# Substitutions in a nanobody designed against cytochrome b-c1 complex subunit 7

The target was cytochrome b-c1 complex subunit 7 from Stramenopiles.

Target sequence: MIGALAKLYQRQVGKSLRQLGLRYDDALVEVAEVNKAVSWLGKEEKVARQRRLVRASDLSFKRAYLPEDIQAIQEPMNFYLDDKVEEVRKLGDERNKLTKW

Starting nanobody, numbered sequentially along the chain: QVQLAESGGGLVQAGGSLRLSCAASGRTYIPLVMGWFRQAPGKERDFVAGIMLSGGITYYADSVKGRFTITRDNYKNTLYLQMDSLKPEDTAVYYCKGLVIDYYTGDLYDVWGQGTLVTVSS

Predicted complex (target, then binder):
Amino acid sequence: MIGALAKLYQRQVGKSLRQLGLRYDDALVEVAEVNKAVSWLGKEEKVARQRRLVRASDLSFKRAYLPEDIQAIQEPMNFYLDDKVEEVRKLGDERNKLTKW
Amino acid sequence: QVQLAESGGGLVQAGGSLRLSCAASGRTYIPLVMGWFRQAPGKERDFVAGIMLSGGITYYADSVKGRFTITRDNYKNTLYLQMDSLKPEDTAVYYCKGLVIDYYTGDLYDVWGQGTLVTVSS
């Protein structure tokens, strides 16, 4: 029951993200942890992310969506920042412990 | 439901400056694009400035480029419009707009603020 509701919700958010060609992690609020995680992406990943963001802004300005066949190949639930955000938090926690003295 | 609230409008002399603020409240969890529009009396609502929140990609109407600056404070969840070198032609009600995904339904929709009046006297 809970898993089915979580999947249904992710499907709906995914549909909305597909309309603009975005991934969930593209929409994370860019606070220090997120900015650091983005800085750890490979060059090609950074370029691809930037291209998705520019495309989404253009679609929003034109009040348009991606064509359906292009929406279908999007990966809205590719959480490409998850492991990096976790690592940033671990490093910050270790640094805080070392500097509290 | 997301609610947007503008502030910072008022009366200013030509050549002066104002900073508008737009605070989001309610249950917005995935804001994507935000922007400012304006409507002068008897005119249609016109685009002023927009920002893609991720990546900070900004765009401006030609009439305000170089004079207005849109920014966002990610920690305060507040959108700003810095308006410099104001002209009487900038007199209008300024509206904040957001394109958001509703956290509970997952739906993509626009939300508008109620507006704040800016009057520029010569």

All structures and outcomes below were computed, and none was confirmed by experiment.

## M52R, L53I and G55H

Scoring these three CDR2 substitutions suggested poorer binding, and the starting design remained the running best. Binder M52 had packed against target L22, L53 and S57, binder L53 had grazed target E30, and the G55 backbone had hydrogen-bonded to that glutamate. The variant could not be placed reliably. A charged arginine may suit the two target leucines poorly, but no substitution was isolated.

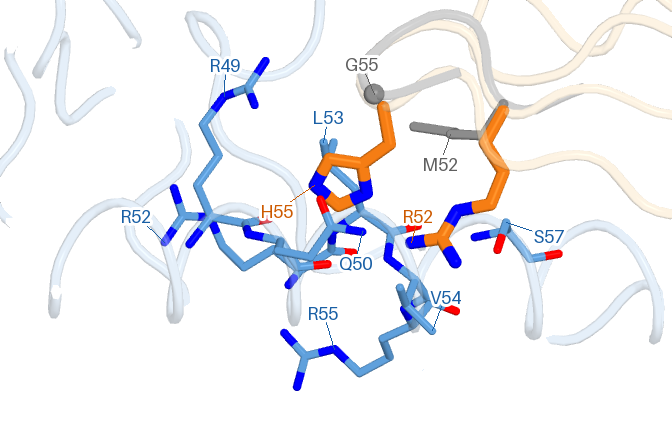
M52R and G55H overlaid on the earlier pose near target L53 and S57, with old side chains gray, new ones orange and target residues blue. Here and below, any dashes link polar atoms that lie close in one sampled model; the text goes by what most predictions agree on, which may be fewer bonds.

## L108Q

L108Q in CDR3 was predicted to weaken binding greatly and was dropped. The leucine had rested against target L20 and Y65, with its backbone hydrogen-bonded to target S16. Glutamine gave no dependable pose, possibly because its polar amide replaced hydrophobic packing.

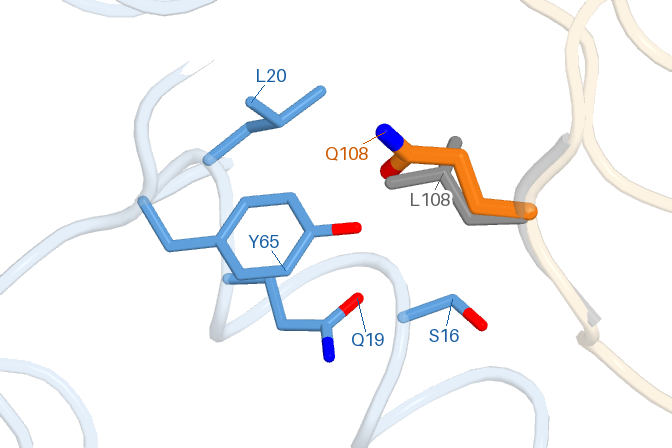
L108Q overlaid on the earlier pose beside target S16, Q19, L20 and Y65.

## L32I and I101Q

With L32I and I101Q, the modelled interaction was strongly disfavoured, and neither was kept. L32 in CDR1 had contacted target L22, and I101 in CDR3 had lain against target S16 and L17. The new arrangement was uncertain. Either altered branching or added polarity could have disturbed packing on these target leucines.

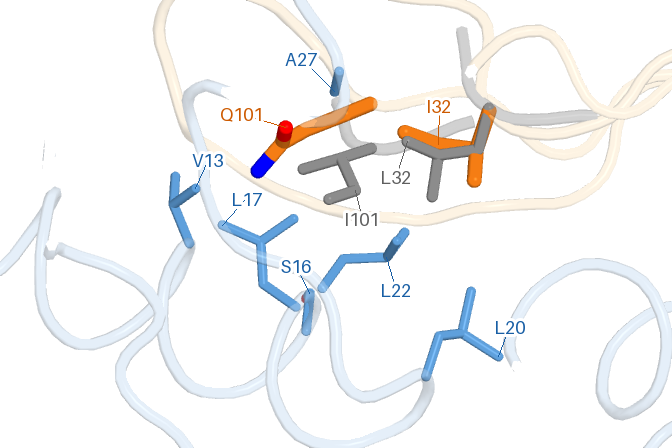
L32I and I101Q overlaid on the earlier pose near target S16, L17 and L22.

## Y59S and Y103F

The predicted outcome of Y59S with Y103F was a gain of affinity, making this the running best. In CDR2, Y59 had packed against target S57 and F61, whereas serine reached only F61. Binder position 103 kept its backbone hydrogen bond to target Y9.

Elsewhere, binder L99 gained packing against target L20, and binder L108 against target S16 and Q19, while framework N74 and Y75 lost contacts with target V29, E30 and A32. CDR3 may have settled more closely, although neither substitution could be credited alone.

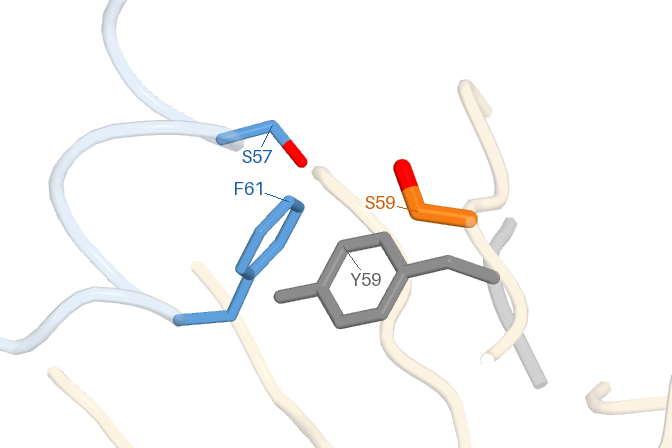
Y59S beside target S57 and F61.

## L32P and L108F

Modelling L32P with L108F suggested much poorer binding, and the pair was discarded. Binder L32 had contacted target L22, and binder L108 had fitted against target S16, Q19, L20 and Y65. No reliable complex emerged. Proline may have distorted CDR1, or phenylalanine may have been too bulky for the leucine's site.

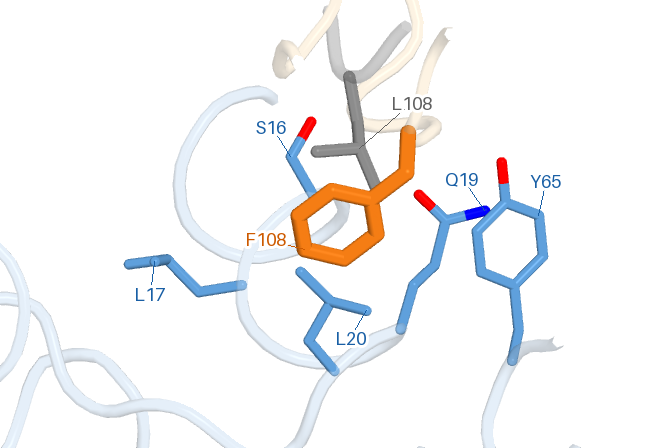
L108F overlaid on the earlier pose beside target S16, Q19, L20 and Y65.

## M34L, I57Y and F103K

Together, M34L, I57Y and F103K strengthened predicted binding and were carried forward. Binder Y57 retained the isoleucine's contacts with target L53 and V54 and extended to Q50. Binder L34 brushed target F61, where methionine had made no steady contact, and K103 preserved the backbone bond to target Y9. The tyrosine's wider coverage of the helix was a plausible contributor, but it was not tested alone.

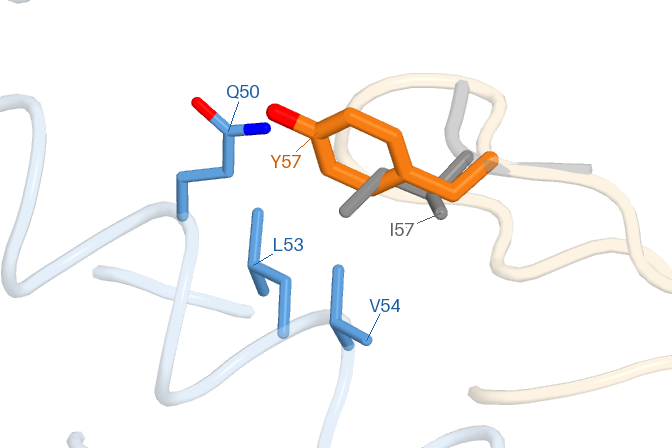
I57Y beside target Q50, L53 and V54.

## V33T

Under V33T in CDR1, the computed interaction was favoured, and this design became the running best. Valine had packed against target S57, S60 and F61. Threonine retained the latter two contacts and added a hydrogen bond to S60. It probably helped by offering the serine a hydroxyl partner with little change in size or shape.

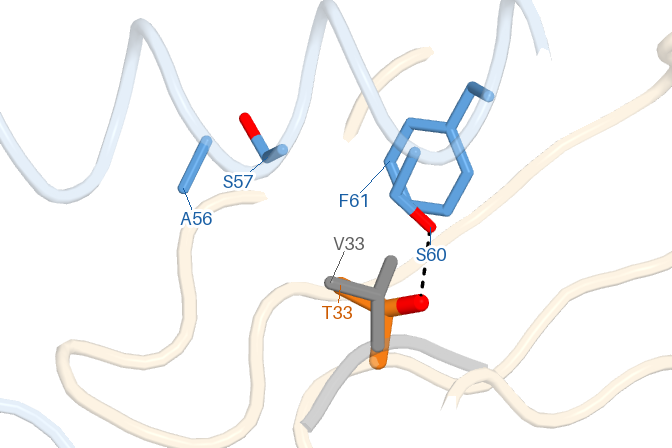
V33T beside target A56, S57, S60 and F61.

## S54P

For S54P in CDR2, the prediction was essentially no change in affinity, so serine stayed. Proline gave up a hydrogen bond to the backbone of target D26 but still lay against target L53. Binder M52 gained contact with target A56, which may have offset the loss.

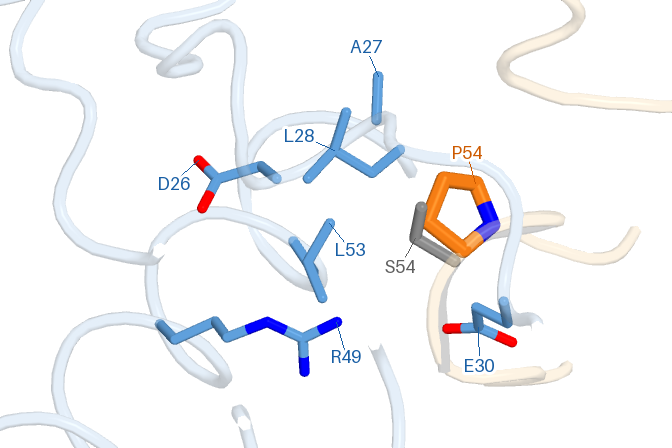
S54P near target D26, E30 and L53.

## L53V, S54P and D107N

Scoring L53V, S54P and D107N together suggested unchanged binding, and none was adopted. Binder V53, like leucine, only grazed target E30. P54 traded the hydrogen bond to target D26 for packing, while N107 kept the bond to target Q12 and also packed against it. New contacts from binder T33 to target S57 and binder M52 to target A56 brought no evident net benefit.

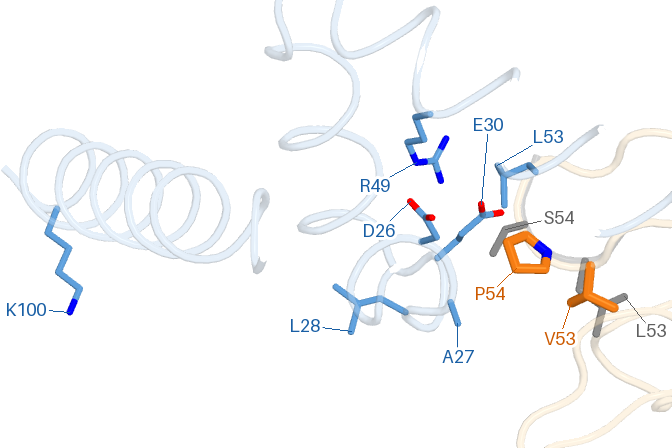
Binder S54P and L53V near target D26, E30, L53 and K100.

## D107N

D107N alone left predicted binding about as it was, and aspartate was retained. Both side chains hydrogen-bonded to target Q12, with asparagine adding some packing. The negative charge therefore appeared unnecessary for pairing with this neutral amide.

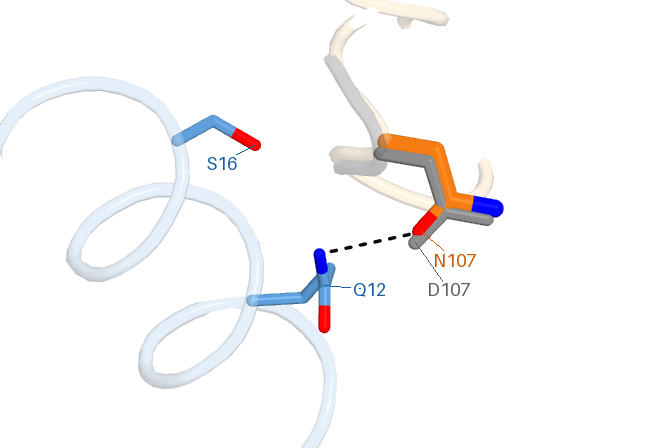
D107N beside target Q12 and S16.

## L53V

With binder L53V alone, the modelled interaction was largely unaffected, and the running best stood. Both residues made only marginal contact with target E30, which probably explained the tolerance for a shorter side chain. Binder T33 again picked up contact with target S57.

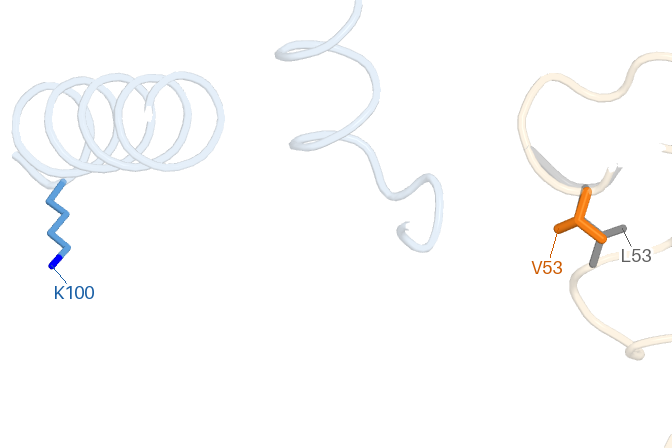
Binder L53V near target K100.

## G26N

The predicted outcome for G26N in CDR1 was no appreciable change in affinity, and glycine stayed. It had only brushed target W101, and asparagine found no steady partner, suggesting that this position contributed little.

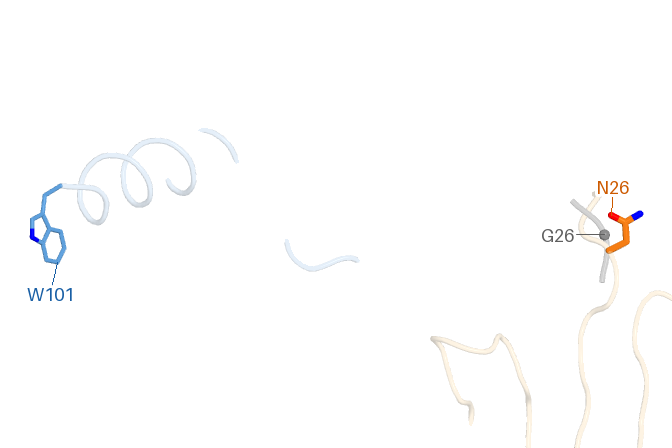
G26N near target W101.

## L99F

Modelling L99F in CDR3 suggested far poorer binding, and leucine was kept. Phenylalanine contacted the same target residues, L20 and S60, but binder K97 lost its hydrogen bond to the S60 side chain. The larger ring may have disturbed the local geometry, although the contacts only partly explained so large an effect.

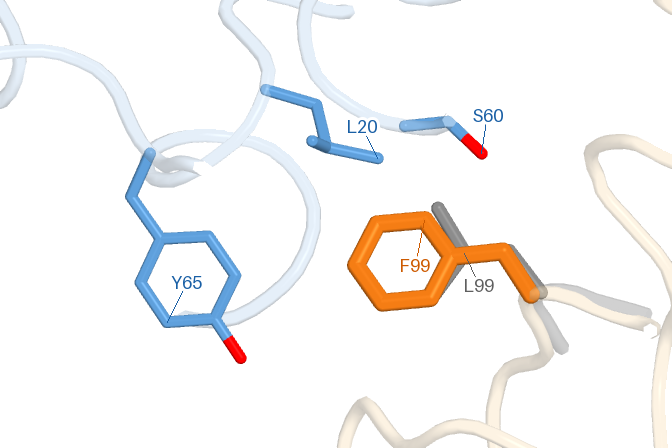
L99F beside target L20, S60 and Y65.

## T33I, L53I and Y57I

The combination of T33I, L53I and Y57I was predicted to weaken binding sharply and was rejected. Binder I33 packed against target A56 and S60, losing the threonine's hydrogen bond to S60 and its contact with F61. Binder I53 still grazed target E30, and binder I57 still reached target Q50, L53 and V54.

Binder D110 also lost its salt bridge to target R63, and binder M52 its contact with target S57, although binder L108 gained one with target Y65. The lost polar interactions offered a possible explanation.

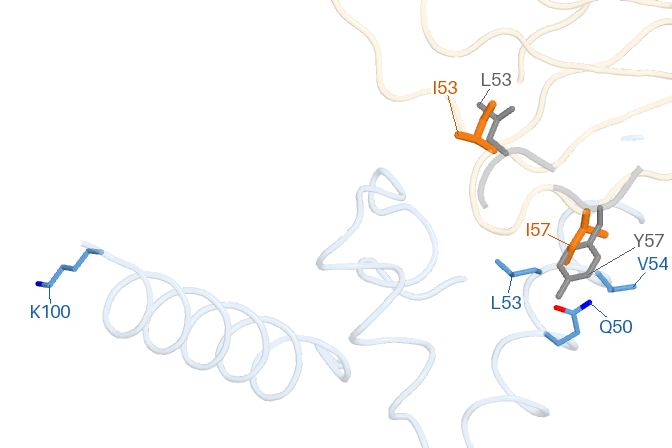
Binder Y57I and L53I near target Q50, L53, V54 and K100.

## Y29F, L53I and Y57I

Under Y29F, L53I and Y57I, the computed interaction was about the same, and the running best was retained. Binder position 29 lost contact with target W101, position 57 with target Q50, and S59 with target F61, while position 53 remained marginal. These lost contacts thus seemed dispensable. Because this design shared L53I and Y57I with the previous one, the comparison pointed to T33I as the likely source of that decline, though Y29F made the test imperfect.

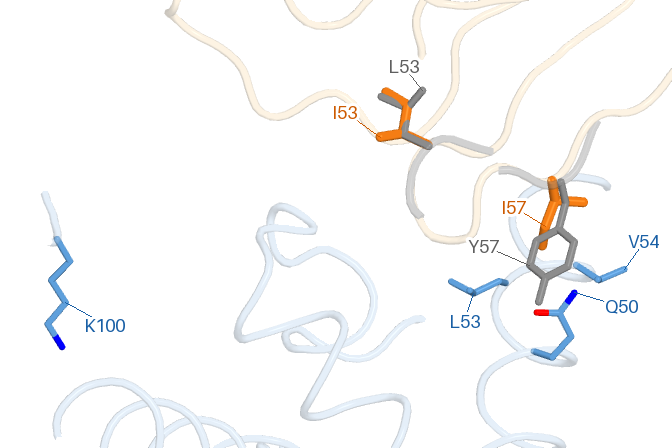
Binder Y57I and L53I with target Q50, L53, V54 and K100.

## L108N

For L108N, the predicted outcome was a loss of affinity, and leucine stayed. Asparagine kept the backbone bond and packing with target S16 and added hydrogen bonds to target S16, Q19 and Y65, but no longer packed against Q19 or L20.

Other binder residues gained contact with target Y9 and V13, while binder F37, S59 and K97 lost interactions with target R63, F61 and S60, respectively. Extra hydrogen bonds apparently could not replace the leucine's hydrophobic fit, consistent with L108Q.

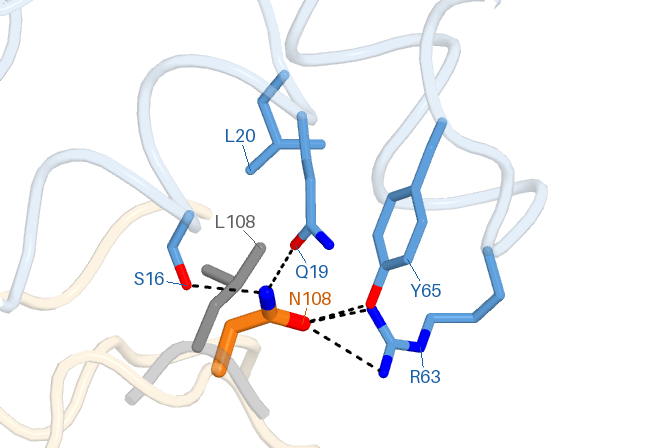
L108N beside target S16, Q19, L20 and Y65.

## K97P and L99V

Scoring K97P with L99V predicted much poorer binding, and neither was adopted. Binder K97 had hydrogen-bonded to both the backbone and side chain of target S60, and L99 had packed against target L20 and S60. The variant's placement was uncertain. Proline cannot donate those bonds and valine has less reach than leucine, so either could have contributed.

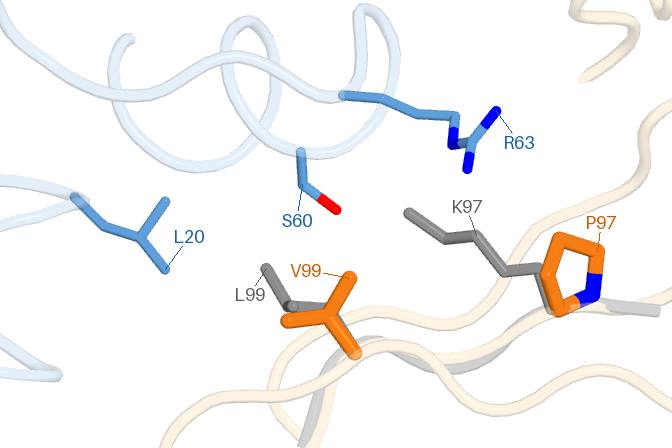
K97P and L99V overlaid on the earlier pose near target L20, S60 and R63.

## V33T, M34L, I57Y, Y59S and Y103K combined

The best design overall carried these five substitutions, with position 103 reaching lysine by way of phenylalanine. It was predicted to bind far better than the start, and its interface was modelled with confidence.

Final sequence: QVQLAESGGGLVQAGGSLRLSCAASGRTYIPLTLGWFRQAPGKERDFVAGIMLSGGYTSYADSVKGRFTITRDNYKNTLYLQMDSLKPEDTAVYYCKGLVIDKYTGDLYDVWGQGTLVTVSS

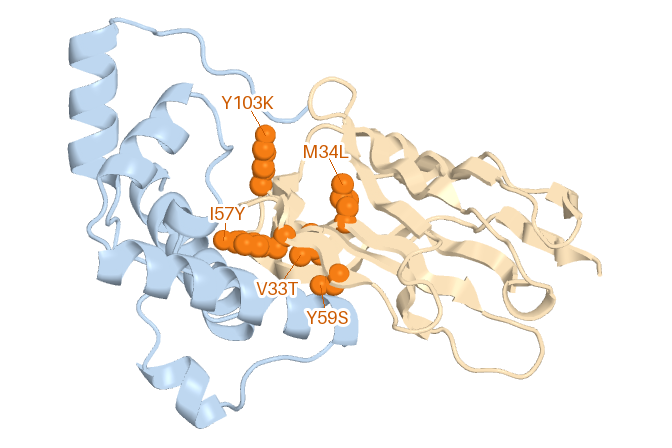
The final complex, with the target pale blue, the binder pale orange and side chains that differ from the start as orange spheres.

The predictions favoured medium-sized aliphatic side chains against the target's S16 to L22 segment. Leucine was preferred at binder positions 99 and 108, both facing target L20. Binder L32, M52 and I101 also packed against target leucines and seemed worth preserving, although they were changed only in combinations.

Around target S60, F61 and R63, the predictions favoured well-placed polar groups, most clearly threonine at binder position 33. Losing a K97 hydrogen bond or the D110 salt bridge accompanied poorer outcomes, and the binder's aromatic F37, F47 and W112 supplied the surrounding packing. Binder positions 26, 29, 53, 54, 57, 103 and 107 tolerated alternatives.

The changes to avoid, on these predictions, were polar amides at binder position 108, an aromatic ring at 99 and, probably, loss of the hydroxyl at 33. Phenylalanine at 108 and proline at 32 or 97 also appeared only in designs predicted to bind much more weakly, though their individual effects were not separated.